Researcher: The chemical problem here is a mixed surface. Valines, prolines, a leucine and a phenylalanine offer hydrophobic contact, but serine, threonine, asparagine and glutamine sit among them, and their polar groups lose out if they are buried without partners. The target is an MD-2-related lipid-recognition domain-containing protein from Pleocyemata, and the sequence may be one domain of it. The binder is a nanobody. Numbering runs sequentially along each chain, not by an antibody scheme.

Target sequence: MRILLFLLLASYVSATVFQDCGSVGSDVTFIVEGCDVPPCLLQRGTIIPTIIDFIPSANSDTLTNAITGNLGGIDVPWPGMDPDACHFTTCPITAGTKTHWEMPVEILAEYPEISTVVTFKLLDSSGASQSCILMPVTLV

Starting nanobody, the first parent sequence: EVQLVESGGGLVQAGGSLRLSCVASGITISDHFLAWYRQPPGNERDWVATIVRSVTLYADSVKGRFTVSRDNAKNTLYLQMNSLEPEDTATYYCWDEDAEIWGQGTLVTVSS

The predicted pose of the binder on its target:
């Protein structure tokens, strides 16, 4: 029995370049499928797989998605996002133990064609941003 | 009538510094997604750095050595390049993502 070469290609995923905005967790990595060079082009009418890995700095029973877009200089909540990040990872999170968060982000066809900066925060029970990610995007 | 014009390129020794400028005319760039790209001799154009509002992003090869910035009053994008290496030799282009225009380029040559 021989393993096919295509299995090696399936593991070929690169990290997305982002600006850290004050993560208190460590080793934060960020992947938005198909995003190599900023801005990330997010196709309206699709669902974009999004991954955050980090090492928590503190234990927390809860984790909250705080995803905002910047509109006219004001950060507004991304509409329709599930605020409970525990639906997309295993809670409780444990200090020093790598945490894998994976969420499908739906880009509605009704959204306008705009360019903005999106902030992805994962907040622990103390309100600290275990991960804080700034990413320029264009909705296409 | 709409233009981006780069300047500040030249010959510099390894370890040296240069500051590139990209002056926009015919558009206001203050809230645009702006970037620097570079094309080494005989190679493809590679992304270097992006600035939008207060967010700055850098390719791994230049992080810690290059700083992108913008002066909205002068309608100008800058690239401060420190600790230059021979591998930084390229024609440097500014790019306005919102307007979808390139500058003409400025040549940087880093001698060993």
């Amino acid at each position: 029995m021989r393993i096919l070469l295509f299995l090696l290609l399936a593991s070929y995923v690169s990290a997305t370049v982002f600006q850290d905005c004050g993560s208190v967790g460590s080793d934060v990595t960020f992947i938005v499928e198909g995003c190599d060079v900023p801005p990330c082009l997010l196709q309206r009418g699709t669902i974009i797989p999004t991954i955050i890995d980090f090492i928590p700095s503190a234990n927390s029973d809860t984790l909250t998605n705080a995803i905002t877009g910047n509109l006219g200089g004001i950060d507004v909540p991304w509409p329709g996002m599930d605020p409970d990040a525990c639906h997309f990872t295993t809670c409780p999170i444990t200090a020093g133990t790598k945490t894998h968060w994976e969420m499908p982000v739906e880009i509605l066809a009704e959204y306008p064609e705009i360019s903005t900066v999106v902030t992805f925060k994962l907040l622990d029970s103390s309100g600290a941003s275990q991960s804080c990610i700034l990413m320029p995007v264009t909705l296409v | 009538e709409v233009q981006l014009v780069e300047s500040g390129g030249g010959l510099v020794q390894a370890g040296g510094s240069l500051r590139l400028s990209c002056v926009a005319s015919g558009i206001t760039i203050s809230d645009h997604f702006l970037a620097w790209y570079r094309q080494p001799p005989g190679n493809e154009r590679d992304w270097v750095a992006t600035i939008v509002r207060s967010v700055t992003l850098y390719a791994d090869s230049v992080k810690g050595r290059f700083t992108v910035s913008r002066d909205n009053a002068k309608n100008t994008l800058y690239l401060q390049m420190n600790s230059l290496e021979p591998e930084d030799t390229a024609t440097y282009y500014c790019w306005d993502e919102d307007a979808e225009i390139w500058g003409q380029g400025t040549l940087v040559t880093v001698s060993s």

Modeller: No laboratory measurements stand behind what follows: structures and binding effects alike are computational predictions. In the starting model, binder CDR1 residue F33 and CDR2 residues V52, V55 and L57 supply much of the hydrophobic contact. Framework W47 touches target V17, V37 and P38, while R53 hydrogen-bonds to target N70.

Researcher: Start with L57 in CDR2, which lies against target V17, F18, Q19, P38 and P136. What does L57I do?

Modeller: The edit is computed to be strongly unfavorable, so the parent sequence stays. I57 keeps V17, F18, P38 and P136 but loses Q19. Both side chains are hydrophobic and similar in size, so the branching nearer the backbone may fit less well here, though one lost contact hardly explains so large an effect.

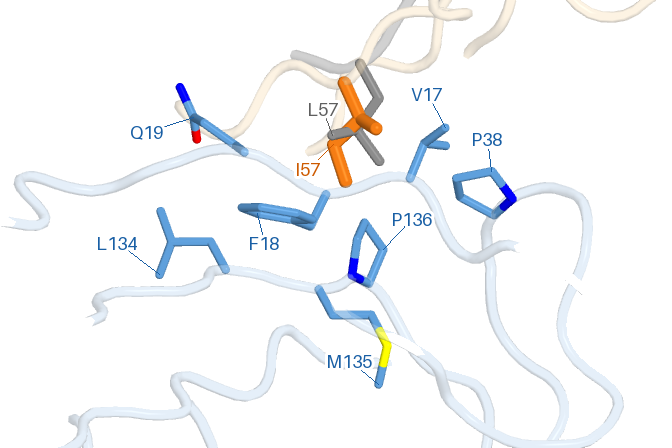
Close-up of L57I, with the old side chain gray, the new one orange and target residues including V17, F18, Q19, P38 and P136 blue. Only one of the repeated predictions is pictured each time, with dashes for its possible hydrogen bonds; only those that persist from model to model count as bonds in the text.

Researcher: Next is T50, also in CDR2, which rests against target P38. Consider T50D.

Modeller: This one is computed to be strongly unfavorable, and T50 is retained. The model can't place D50 reliably, so its contacts are unknown. A plausible reason is that a negative charge gains little beside a proline, whereas threonine offers a methyl group.

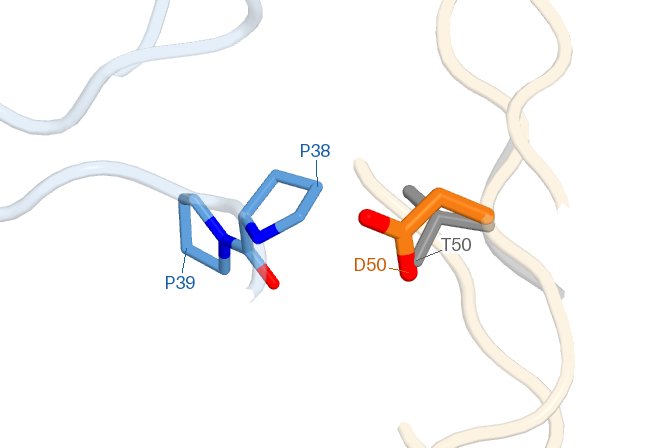
Close-up of T50D beside target P38 and P39.

Researcher: The next candidate joins two CDR2 edits, S54R + T56I. Both parent residues come near target Q19 without making much contact.

Modeller: Together they are computed to be unfavorable, and the parent sequence is unchanged. R54 still only approaches Q19, while the backbone of I56 hydrogen-bonds to it. That gain should help if anything, so the contacts don't explain the result, and the pair can't be separated.

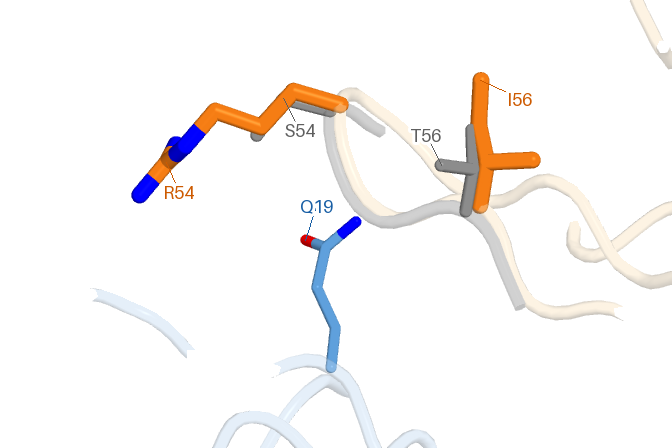
Close-up of S54R + T56I near target Q19.

Researcher: In CDR1, F33 touches target P39, S115, T116 and P136. What about F33R?

Modeller: It is computed to be unfavorable, so F33 remains. R33 hydrogen-bonds to S115 and T138 and still touches S115, but contact with P39, T116 and P136 disappears. The new polar bonds probably don't repay the lost hydrophobic contact and the cost of partly burying a charge.

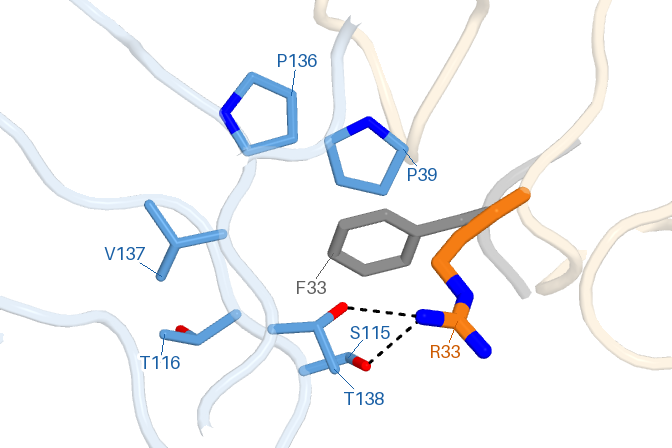
Close-up of F33R, with target P39, S115, T116, P136, V137 and T138 drawn.

Researcher: V55 in CDR2 sits against target Q19, V117 and L134. Does V55E suit that spot?

Modeller: V55E is computed to be strongly unfavorable and isn't adopted. No reliable placement emerges for E55. Valine matches V117 and L134 in character, and a charged carboxylate would probably pay a high price to lose water beside them.

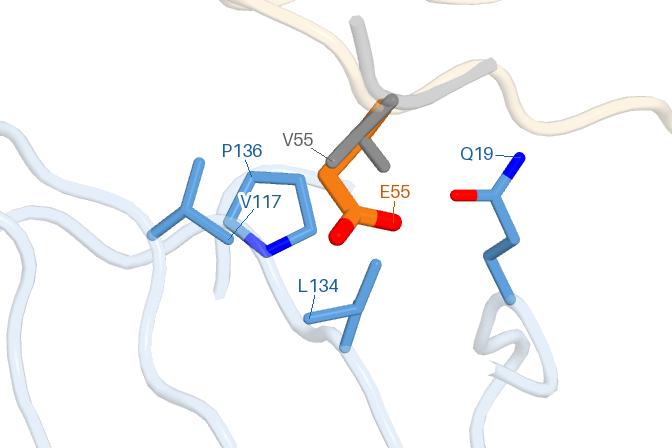
Close-up of V55E laid onto the earlier design's pose, with target Q19, V117, L134 and P136 drawn.

Researcher: CDR3 has D98, close to target S115 but with little contact. The edit is D98E.

Modeller: Its effect is computed to be roughly neutral, and the parent sequence keeps D98. E98 is also merely close to S115. The negative charge is preserved and only the length changes, which fits a small effect.

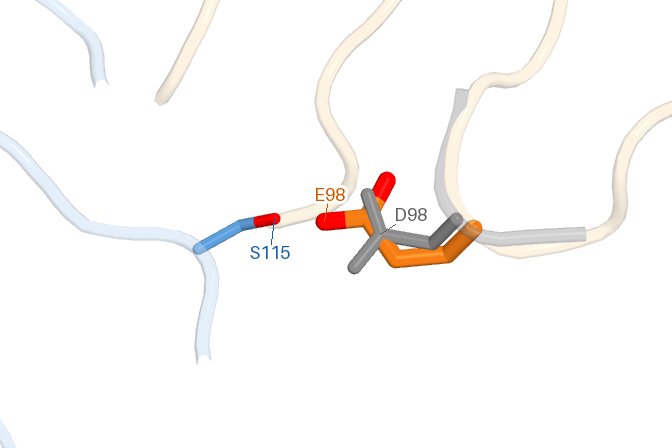
Close-up of D98E near target S115.

Researcher: Now a pair, Y58M + D98W. Y58 in CDR2 comes near target V17, and D98 is as before.

Modeller: The combination is computed to be strongly unfavorable, so neither edit is carried forward. M58 stays near V17 much as tyrosine did, while W98 has no lasting contact with the target. Losing the acid for a large aromatic group may contribute, but Y58M was not tested alone, so the blame can't be assigned.

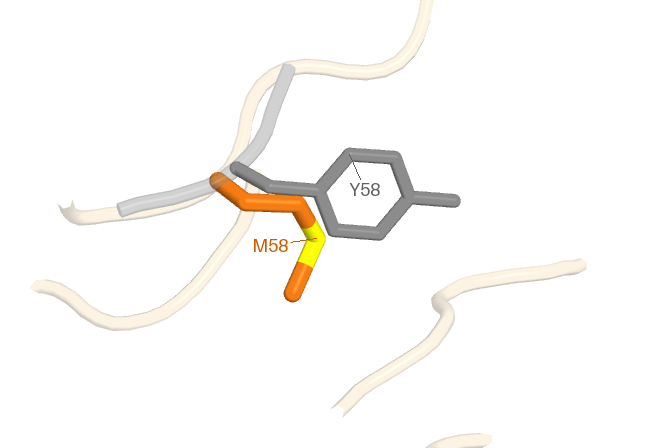
Close-up of Y58M, with no target residue near enough to be drawn.

Researcher: Another pair, R53Q + E97D, spans two loops. R53 in CDR2 hydrogen-bonds to target N70, and E97 in CDR3 touches P39.

Modeller: This candidate is computed to be favorable, and both edits enter the parent sequence. Q53 gives up the bond to N70 and lies against V117 instead, while D97 still touches P39. Replacing a charged side chain with a neutral polar one may suit the neighborhood of V117, but the pair doesn't show which edit matters.

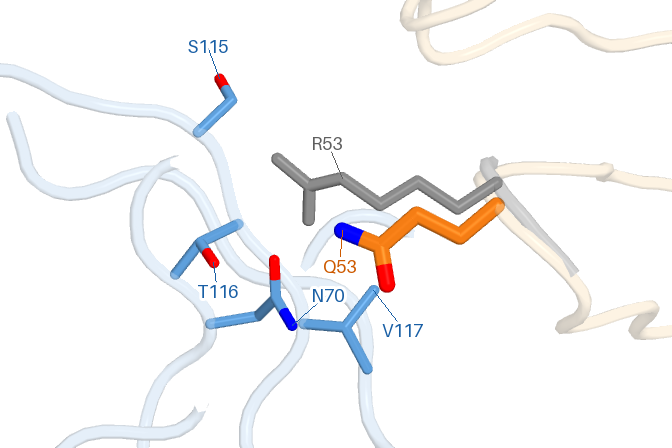
Close-up of R53Q, with target N70, S115, T116 and V117 drawn.

Researcher: With Q53 and D97 in place, return to F33, which now touches target P39 and P136. The edit is F33A.

Modeller: It is computed to be favorable, and A33 joins the parent sequence. A33 keeps P39 and loses P136. Elsewhere, the T50 side chain gains a hydrogen bond to the backbone of P38, V52 gains contact with T116, and Q53 gains contact with N70. The smaller side chain probably leaves room for its neighbors to settle closer, which would outweigh its own lost contact.

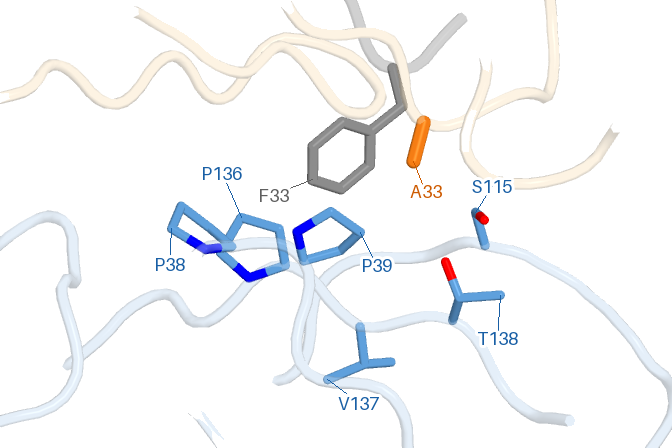
Close-up of F33A, with target P38, P39, S115, P136, V137 and T138 drawn.

Researcher: V52 in CDR2 now touches target S115, T116, V117 and P136. What happens with V52N?

Modeller: V52N is computed to be strongly unfavorable, and V52 stays. N52 has no dependable position in the model. Asparagine is close to valine in size but polar, so the likely cost is burying its amide against V117 and P136 without assured partners.

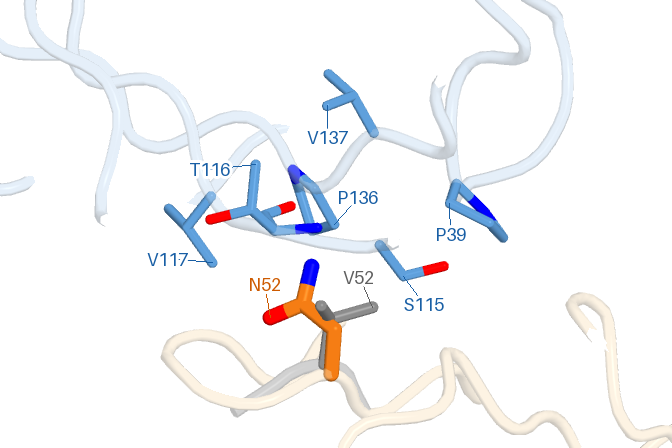
Close-up of V52N laid onto the earlier design's pose, with target P39, S115, T116, V117, P136 and V137 drawn.

Researcher: A99 in CDR3 has no lasting contact with the target. Consider A99V.

Modeller: The change is computed to be roughly neutral, and A99 is kept. V99 makes no lasting contact either. A modest gain in hydrophobic bulk has little to act on where the target is out of reach.

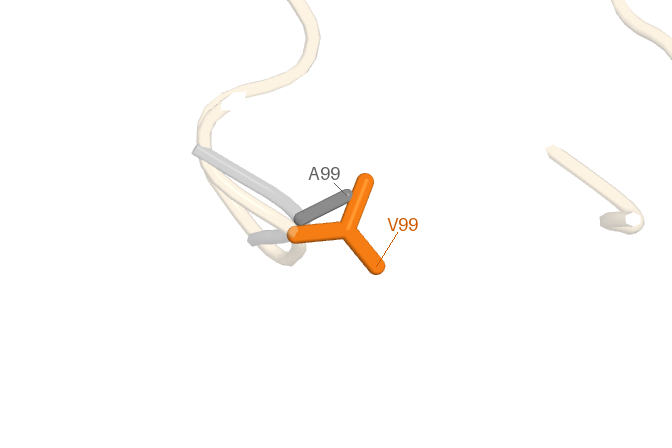
Close-up of A99V, with no target residue near enough to be drawn.

Researcher: Two CDR2 edits come together next, T50W + V52F. T50 touches target P38 and bonds to its backbone, and V52 has the four contacts just described.

Modeller: The pair is computed to be strongly unfavorable, leaving the parent sequence as it was. W50 touches P38 and P136 but loses the hydrogen bond. F52 keeps S115, T116 and V117 but not P136. Nearby, A33 loses P39, and Q53 loses both its hydrogen bond and its contact with N70. Two large aromatic groups probably crowd the neighboring residues, though their separate effects are unknown.

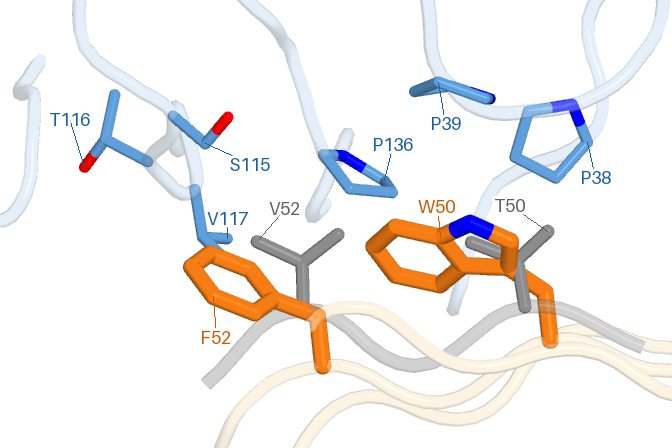
Close-up of T50W + V52F, with target P38, P39, S115, T116, V117 and P136 drawn.

Researcher: H32 in CDR1 approaches target S115. The edit is H32K.

Modeller: It is computed to be unfavorable, and H32 remains. K32 has no lasting contact with the target. Since histidine made little contact to begin with, the listed contacts don't really account for the penalty.

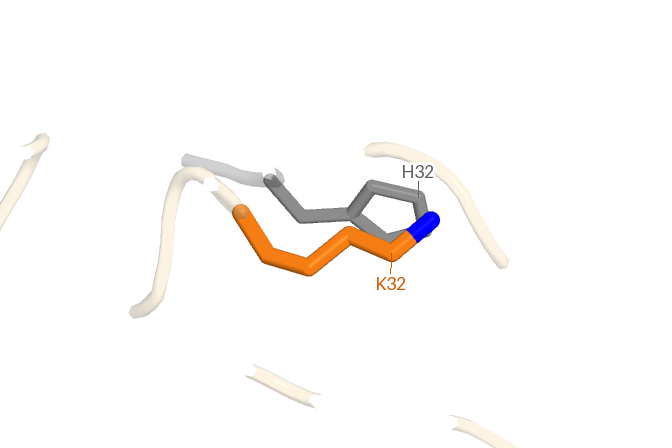
Close-up of H32K, with no target residue near enough to be drawn.

Researcher: Back to L57, still against target V17, F18, Q19, P38 and P136. How does L57M compare?

Modeller: L57M is computed to be roughly neutral, so leucine stays. M57 keeps all five contacts. Around it, the A33 backbone gains a hydrogen bond to S115, the W47 side chain gains one to the backbone of P38, and T50 gains contact with P39. Against that, Q53 loses its hydrogen bond to T116 and its contact with V117, and V55 loses Q19. Similar hydrophobic character and offsetting changes nearby fit the small effect.

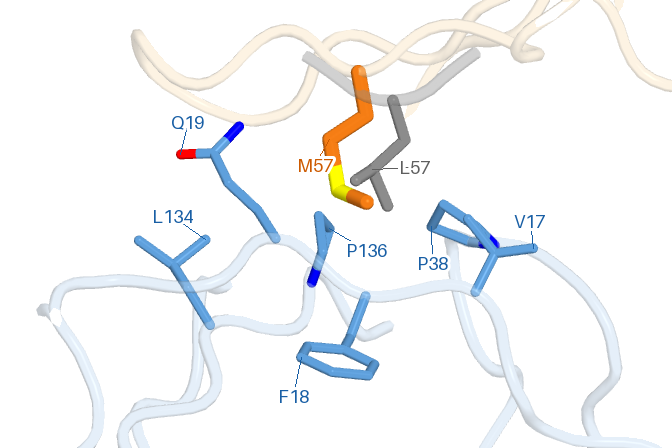
Close-up of L57M, with target V17, F18, Q19, P38, L134 and P136 drawn.

Researcher: And an aromatic residue at the same place, L57Y?

Modeller: That is computed to be strongly unfavorable, and L57 is retained. Y57 keeps the five contacts and its side chain adds a hydrogen bond to the backbone of L134. Yet Q53 loses V117 and V55 loses P136. The larger ring may displace these neighbors, at a cost the added bond doesn't cover.

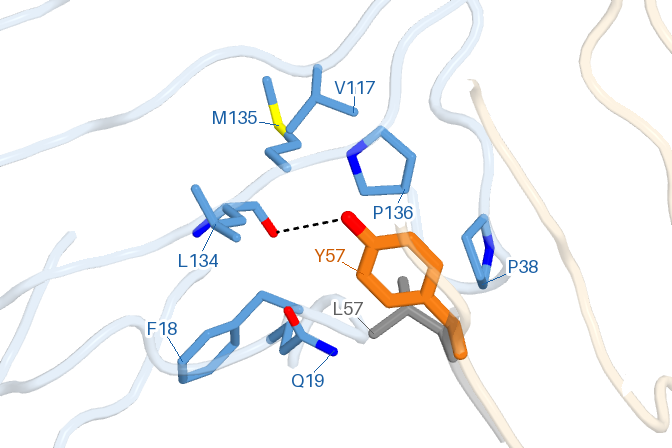
Close-up of L57Y, with target F18, Q19, P38, V117, L134, M135 and P136 drawn.

Researcher: Then a smaller, more polar choice, L57T.

Modeller: L57T is computed to be favorable, and T57 enters the parent sequence. T57 keeps V17, F18, P38 and P136 but loses Q19, while neighboring T56 gains a hydrogen bond to Q19. The smaller side chain may make that bond easier. I57 showed the same direct contacts in an earlier parent, so contact with those four residues alone doesn't explain why threonine does well.

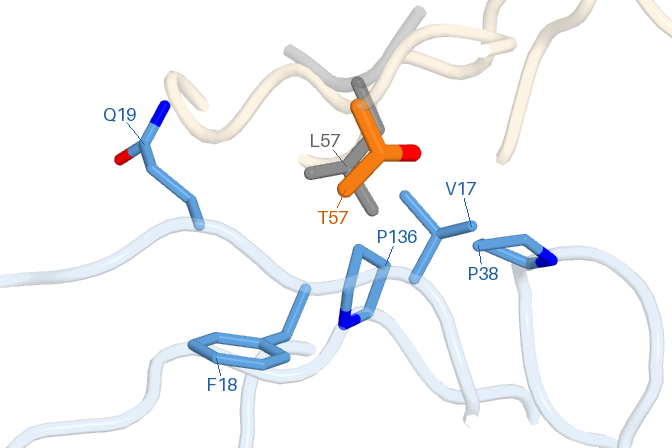
Close-up of L57T, with target V17, F18, Q19, P38 and P136 drawn.

Researcher: T50 touches target P38 and its side chain bonds to the P38 backbone. Serine keeps the hydroxyl, so what does T50S do?

Modeller: It is computed to be strongly unfavorable, and T50 stays. The whole pose shifts: S50 loses both interactions with P38 and only comes near P136. Y37 gains a side-chain hydrogen bond to the P38 backbone, and Q53 gains bonds to the backbones of G72 and S115. However, Q53 loses its bond and contact with N70, and V52 loses P136. Threonine's extra methyl group probably helps keep this region in place.

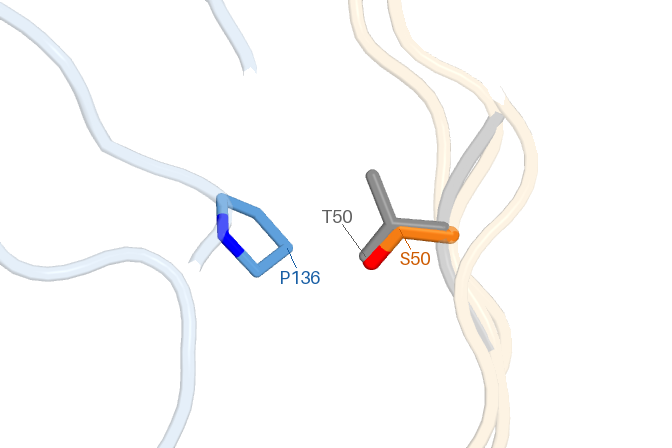
Close-up of T50S, with the old binder laid onto the new pose and target P136 drawn.

Researcher: The next candidate is A33F + V55Y. A33 touches target P39, and V55 touches Q19, V117, L134 and P136.

Modeller: Together these edits are computed to be strongly unfavorable, and neither is adopted. Neither F33 nor Y55 can be placed with confidence. Added aromatic bulk at two sites may be hard to accommodate, but the result doesn't separate them.

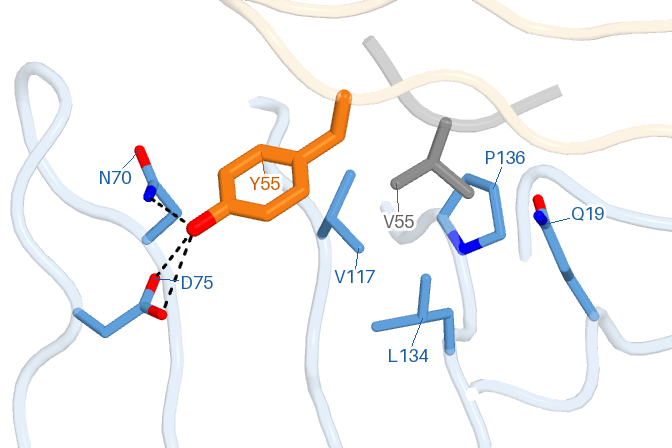
Close-up of V55Y, with target Q19, N70, D75, V117, L134 and P136 drawn.

Researcher: Which sequence is best overall?

Modeller: It is the parent sequence carrying R53Q + E97D + F33A + L57T, computed to be strongly favorable relative to the start. Its predicted interface is confident, and includes hydrogen bonds from Q53 to target N70 and T116, D97 to T138, and D98 to S115.

Final nanobody sequence: EVQLVESGGGLVQAGGSLRLSCVASGITISDHALAWYRQPPGNERDWVATIVQSVTTYADSVKGRFTVSRDNAKNTLYLQMNSLEPEDTATYYCWDDDAEIWGQGTLVTVSS

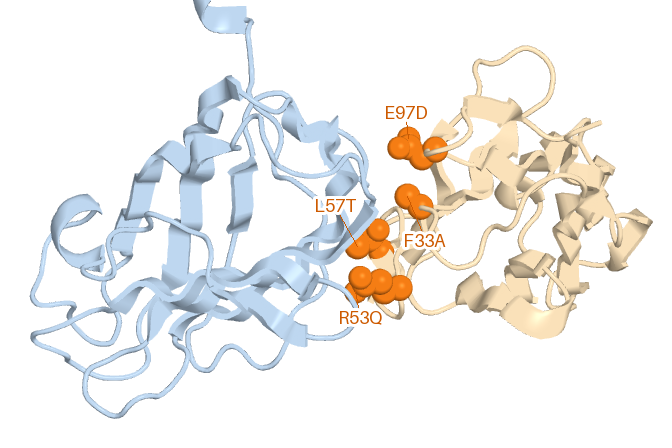
The whole final complex, with the target pale blue, the binder pale orange and the side chains that differ from the start shown as orange spheres.

Researcher: What, then, does this target want from a binder?

Modeller: The predictions favor a CDR2 surface of compact side chains, with polar groups where they find partners. Position 50 favors threonine, which combines contact with P38 and a bond to its backbone; aspartate and even serine are strongly disfavored. Positions 52 and 55 favor valine against V117 and P136, with V55 also meeting L134. Avoid asparagine at 52 and glutamate at 55. Large aromatics at 50, 52 and 55 look doubtful too, but they were tried only in pairs.

At position 57, threonine is favored over leucine, methionine matches leucine, and isoleucine and tyrosine are disfavored, so hydrophobic contact alone is a poor guide. Position 33 favors alanine over phenylalanine, and arginine also fared poorly there. Glutamine at 53 and aspartate at 97 are favored as a pair, with their shares unresolved. An acid at 98 is a sensible default, since aspartate and glutamate score alike in effect. W47 makes broad contact with V17, V37 and P38, but no edit tests it. Above all, the predictions favor judging an edit by what it does to its neighbors as well as by its own contacts.